The starting design is an 81-residue helical minibinder set against a BrnT family toxin from Pseudomonadota. All structures and binding effects described here are computed, not measured.

Target: MKFEWDEDKSVRNARKRGLPFEFAVPMFDGPCLEVSDDRQDYGETRIKALGVVSGRVLVCVYTWRGGNRRIISLRKANRKEADEYDRTFPG

Starting binder: MARRRARELAAHIRELERLLRELAAMPEEGGEELAIELIRDLVREGAEALARGEVPTERQVRFYRRLVGYLERLIRRREAR

Co-folded model of the target and the binder:
Amino acid sequence: MKFEWDEDKSVRNARKRGLPFEFAVPMFDGPCLEVSDDRQDYGETRIKALGVVSGRVLVCVYTWRGGNRRIISLRKANRKEADEYDRTFPG
Amino acid sequence: MARRRARELAAHIRELERLLRELAAMPEEGGEELAIELIRDLVREGAEALARGEVPTERQVRFYRRLVGYLERLIRRREAR
Repeated sequence: MKFEWDEDKSVRNARKRGLPFEFAVPMFDGPCLEVSDDRQDYGETRIKALGVVSGRVLVCVYTWRGGNRRIISLRKANRKEADEYDRTFPG
Repeated sequence: MARRRARELAAHIRELERLLRELAAMPEEGGEELAIELIRDLVREGAEALARGEVPTERQVRFYRRLVGYLERLIRRREAR
């Protein structure tokens, strides 16, 4: 398994943002724009990734747990983020 | 086998189509609209890929199966009091 997450958090994310964490999985099958996300002190490095699922740019925050990506949050990219993704990976 | 994966994906797509119809017959509720929209698009994309003769990966088959589970749970949540 290359992904893991807290199922209760996935359910809450789906209710709040319309995105269960399952949608992060195919996001990483294509090109991703990744940066370290250190805006919150969690005691470990978190990575913010921009990627595409079915024509929509999504933003996933995750951390590495061994060889797995542990998904922390998932949301739709805003206009600025989607533009940044498109500039980085022109189609 | 490649034929097994294609048959499994096709079965998941049919189930997703059924569940999406069931969901559409329920009263509209706010929330999770993005997930439903994405699933509709992914069902269309998967069906088109199979029609082109593309062989799905095991990861793709597992992903569509997870979508079935998600829609089943969503419908059950909307039916619960």

The binder lays helices 2 and 3 across the toxin. Its A35, L38, I39, L42, F63 and L67 surround target F23, while its E37 and D41 form salt bridges with target R56. Binder R59 pairs with target D29, and binder R73 with target E22. Every swap below is in the binder, and each variant is compared with the parent, the best design so far.

## Variant 1: A35→F, I39→Y, Y70→K

On helix 2, A35 touches target G18, P20 and F23, and I39 also meets F23. Y70, on helix 3, rests on target P20. Together the swaps are predicted to impair binding severely. No reliable pose emerges, so crowding near target F23 is only one possible cause.

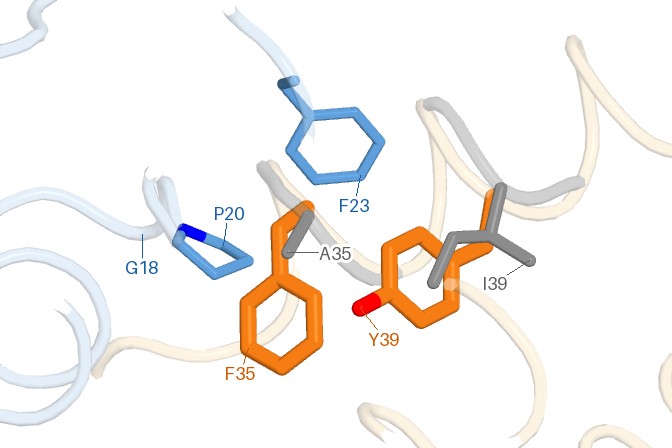
A35→F and I39→Y overlaid on the parent's pose, with old side chains gray, new ones orange, and target G18, P20 and F23 blue. Only one of the repeated predictions is pictured each time, with dashes for its possible hydrogen bonds; the text goes by what most predictions agree on, which may be fewer bonds.

## Variant 2: E37→F

E37, on helix 2, lies against target R56 and pairs with its charge. The variant is a poorer predicted binder. Phenylalanine still touches the arginine but cannot form the salt bridge, which probably accounts for the loss.

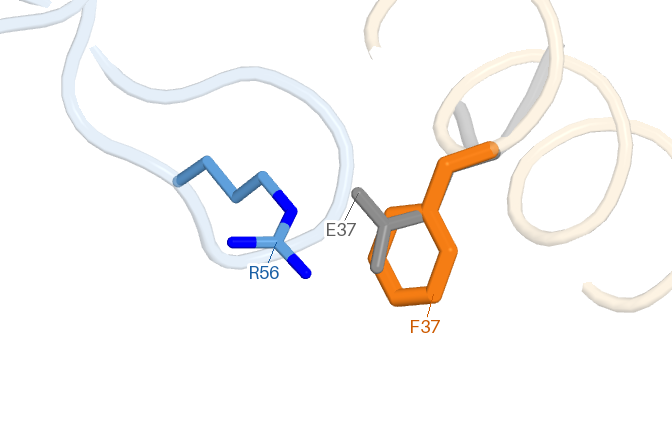
E37→F beside target R56.

## Variant 3: L42→I, R59→K

L42, on helix 2, contacts target F23 and S54; R59, on helix 3, touches target V25 and bridges to D29. This pair is predicted to be helpful, and the variant becomes the parent. The pose shifts, leaving I42 on target F23 and K59 on target D29, and binder G30 gains a backbone hydrogen bond to target R15. The benefit may come from this reseating, though neither swap is tested alone.

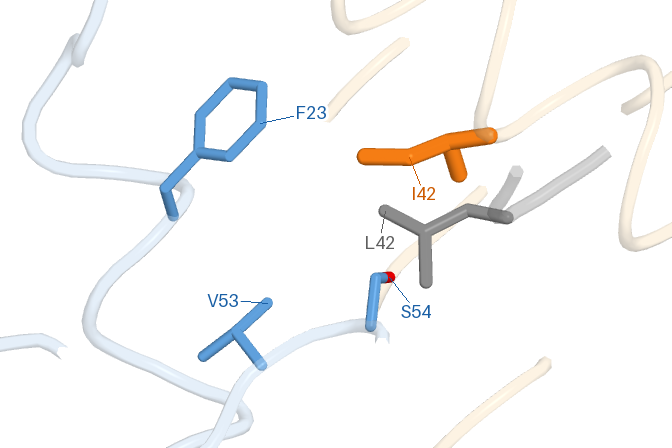
L42→I near target F23, V53 and S54.

## Variant 4: K59→Y

The new lysine sits against target D29. With tyrosine, the design is expected to be a much weaker binder. Y59 touches target V25 and D29 and hydrogen-bonds to the V25 backbone, but contacts with target V11, R15 and G18 disappear. Those losses, and the missing positive charge beside D29, may outweigh the new bond.

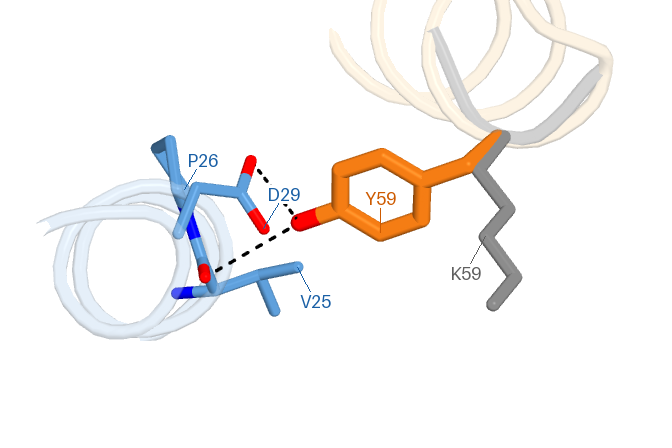
K59→Y near target V25, P26 and D29, with the parent overlaid on the new pose.

## Variant 5: E45→V, R73→L

E45, on helix 2, only grazes target S54 and R56, whereas R73, on helix 3, bridges to target E7 and E22. The combination is predicted to be very harmful. The binder cannot be placed reliably; removing the arginine's charge is a plausible cause, but the swaps are not separated.

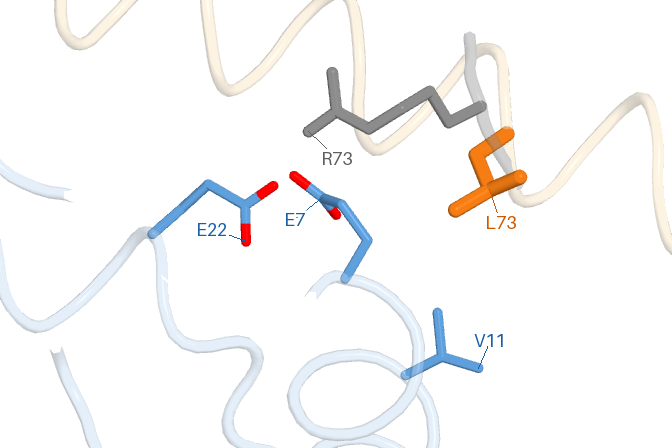
R73→L with target E7, V11 and E22.

## Variant 6: E32→W

Near the start of helix 2, E32 lies against target A14 and R15, forming a salt bridge with the latter. Tryptophan is predicted to impair binding greatly. It touches the same residues without the charge pair, and the pose shifts, pulling binder K59 off target D29 and binder R66 off target V25. The ring may be too bulky here.

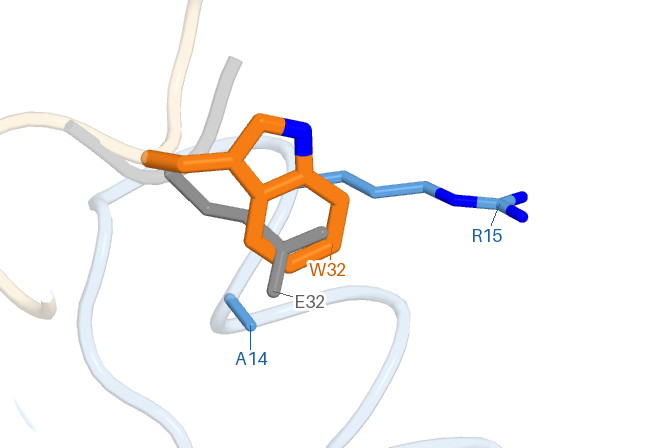
E32→W at target A14 and R15, with the parent overlaid on the new pose.

## Variant 7: E32→R, L38→M, R73→W

E32 pairs with target R15, and R73 with target E7 and E22. L38, on helix 2, contacts target F23 and R56. The result is a far poorer predicted binder. In a shifted pose, M38 adds target L19 and V53, but R32 faces the like charge of target R15, and W73 touches only target V11. The disrupted charge pairing probably dominates.

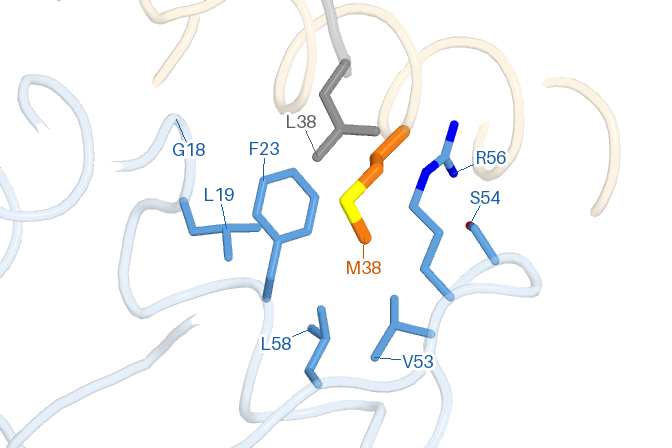
L38→M among target L19, F23, V53 and R56.

## Variant 8: L38→W

The leucine against target F23 and R56 now changes alone. Tryptophan is predicted to improve binding and is carried forward. It keeps both contacts and reaches target L19, V53, S54 and L58, while binder A35 regains target F23 and binder I42 loses it. The broad ring seems to cover this largely hydrophobic patch more fully.

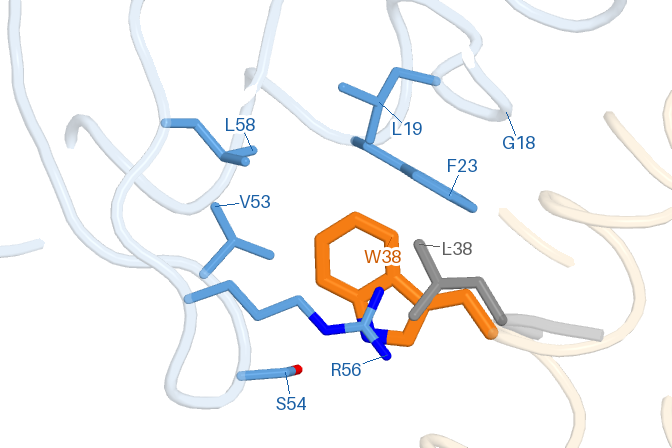
L38→W among target L19, F23, V53, S54, R56 and L58.

## Variant 9: E32→T

In the new parent, E32 still touches target A14 and bridges to R15. Threonine is predicted to be very harmful. There is no dependable pose to inspect, but a short, branched, neutral side chain may not reach these partners.

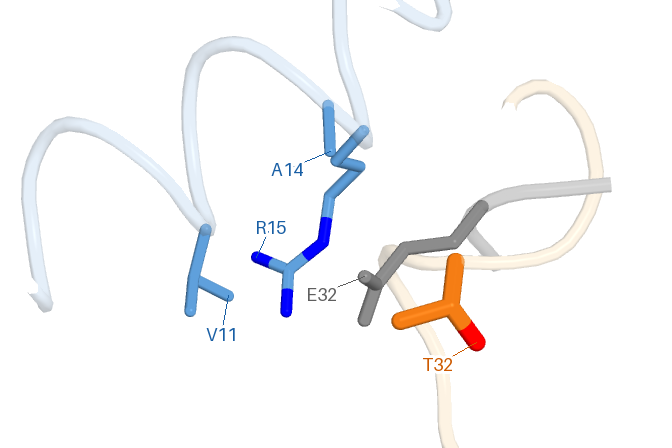
E32→T near target V11, A14 and R15.

## Variant 10: G30→R, E45→L, R77→L

Loop residue G30 makes a backbone hydrogen bond to target R15, and E45 brushes target S54. R77, on helix 3, bridges to target E7, touches V11 and lies near the positive R15. This variant is expected to be a much weaker binder. Its placement is uncertain, so the contacts cannot show which swap matters.

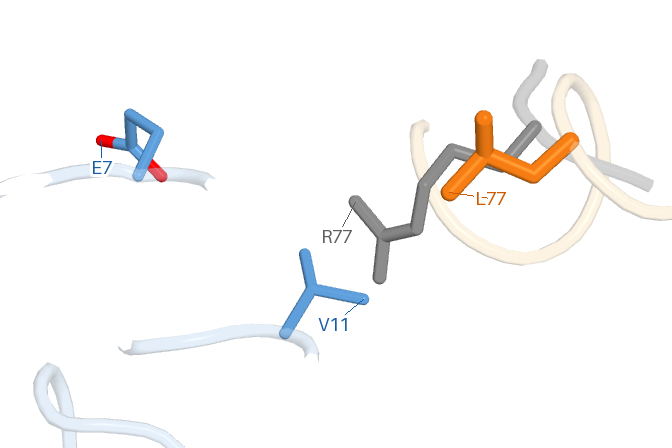
R77→L beside target E7 and V11.

## Variant 11: F63→H, R77→E

F63, on helix 3, rests on target F23 and P26, while R77 sits by target E7, V11 and R15. The swaps are predicted to impair binding sharply, and no trustworthy pose results. A more polar ring at a hydrophobic contact could contribute, as could an acid facing target E7.

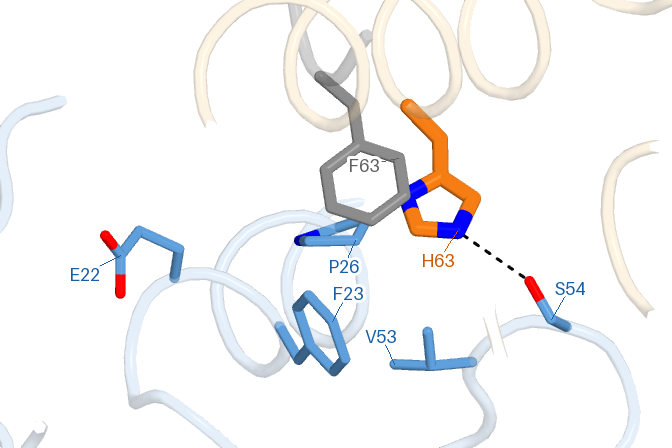
F63→H near target F23 and P26.

## Variant 12: A35→H

A35 nestles against target G18, P20 and F23. Histidine makes a far poorer predicted binder. No convincing pose is found, as in the earlier variant carrying phenylalanine here, suggesting room for only a small side chain.

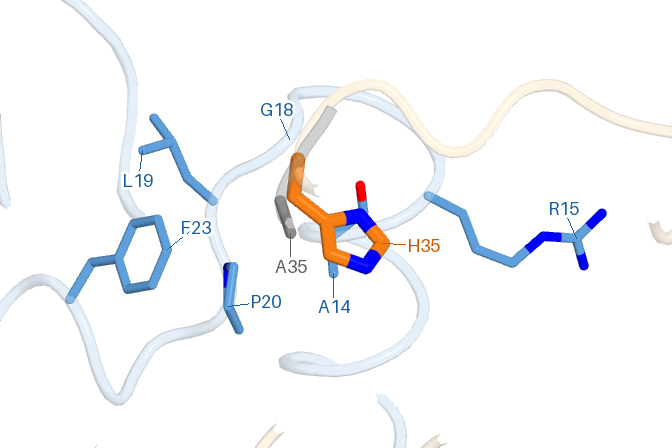
A35→H with target G18, P20 and F23.

## Variant 13: E32→Y, E45→W

E32 contacts target A14 and R15, and E45 just reaches target S54. Replacing both with aromatics is predicted to be very harmful. The rings lie against those same residues, but target R15 loses its bonds to binder positions 30 and 32, and binder R77 leaves target V11. Bulk at position 32 may again be responsible, although W45 could contribute.

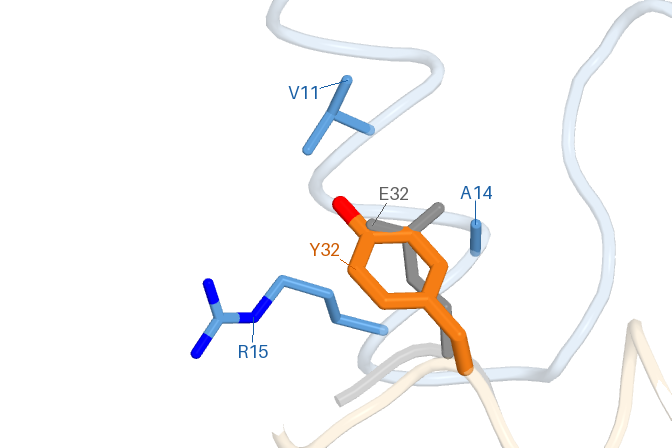
E32→Y beside target V11, A14 and R15.

## Variant 14: E32→D, F63→N

Both side chains shrink: E32 at target A14 and R15, and F63 at target F23 and P26. A much weaker binder is expected. D32 makes no lasting contact despite keeping its charge, and N63 retains only target P26. Binder Y70 picks up target F23, but this apparently cannot offset the lost reach.

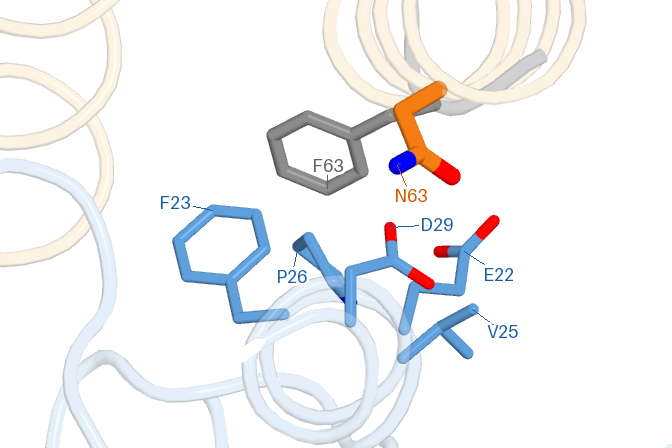
F63→N near target F23, V25 and P26.

## Variant 15: Y70→A

Y70 lies across target P20 and E22. Trimming it to alanine is predicted to impair binding severely. The complex has no well-defined pose, suggesting that the ring helps seat helix 3.

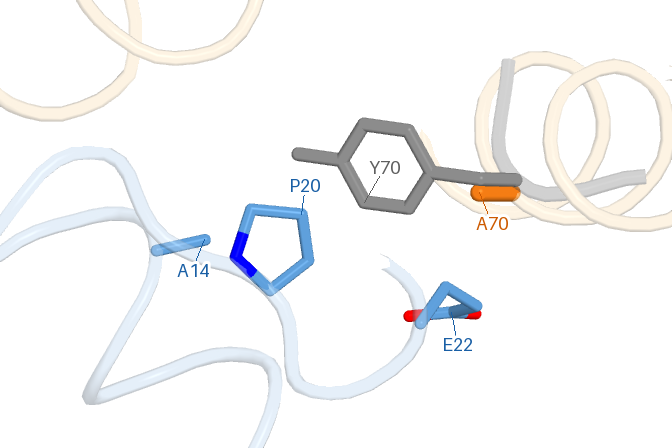
Y70→A with target A14, P20 and E22.

## Variant 16: R73→T

R73 forms salt bridges with target E7 and E22. The threonine variant is a far poorer predicted binder. T73 has no stable partner and other contacts hold, pointing to the lost bridges, which also fits the variants with leucine or tryptophan here.

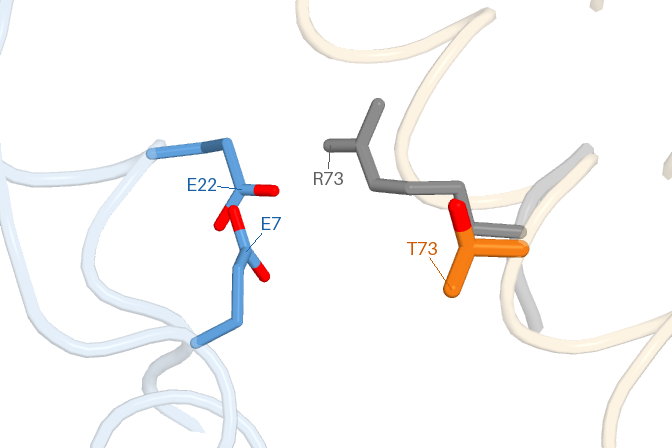
R73→T opposite target E7 and E22.

## Variant 17: G31→L, L34→Y, R66→L

On helix 2, G31 has no consistent contact and L34 skims target R17 and G18. R66, on helix 3, touches target E22 and V25. The variant is expected to be a stronger binder and is kept. L31 meets target K16 and R17, L66 stays on target V25, and Y34 has no lasting partner. Added nonpolar packing may compensate for the loss of bonds from binder G30 and E32 to target R15 and from binder R77 to target E7, but no single swap can be credited.

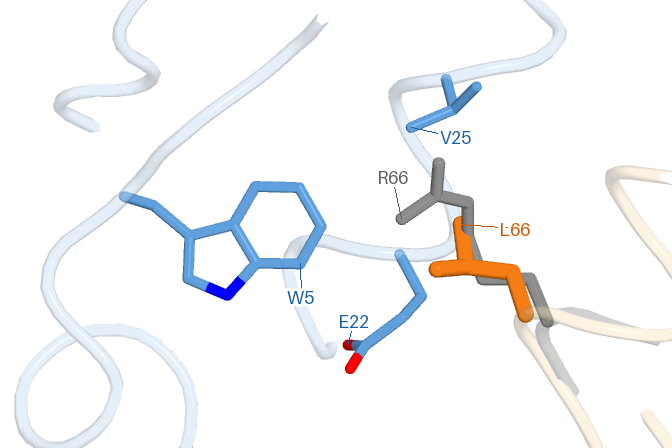
R66→L near target W5, E22 and V25.

## What the predictions favor

The best design overall carries G31→L, L34→Y, L38→W, L42→I, R59→K and R66→L. It is a far better predicted binder than the start, with a confidently modelled interface.

Final binder: MARRRARELAAHIRELERLLRELAAMPEEGLEEYAIEWIRDIVREGAEALARGEVPTEKQVRFYRLLVGYLERLIRRREAR

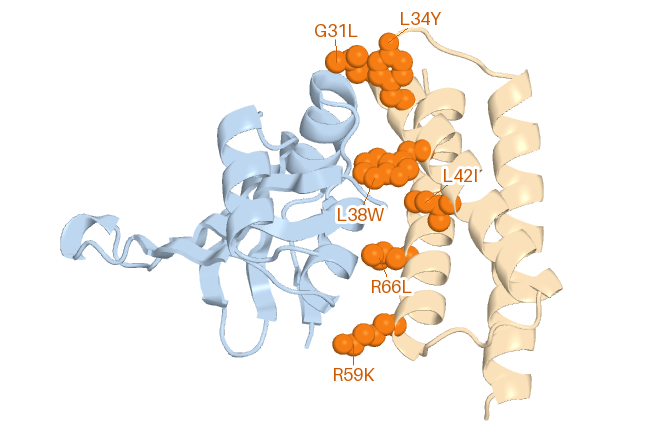
The final complex, with the target pale blue, the binder pale orange and side chains changed from the start as orange spheres.

The predictions favor a hydrophobic core around target F23, built from binder A35, W38, I39, F63 and L67. Size depends on position: tryptophan at 38 spreads toward target L19, V53 and L58 and is the only swap predicted to help on its own, while 35 appears to need a small residue. Binder Y70 supplies a ring over target P20 and E22, and leucines at 31 and 66 fit at the edges, though they are tested only in combination.

Around this core, the predictions favor long, complementary charges: binder R73 facing target E7 and E22, and binder K59 facing target D29. Glutamate at binder position 32 fares better than every replacement tried, probably through length and shape as well as charge, since the best design keeps its packing on target A14 and R15 without the salt bridge. Changes to avoid are bulk at binder positions 32 and 35, aromatics in place of the charges at 37 and 59, shorter side chains at 32, 70 and 73, and, on evidence from combined swaps only, polar residues at 63.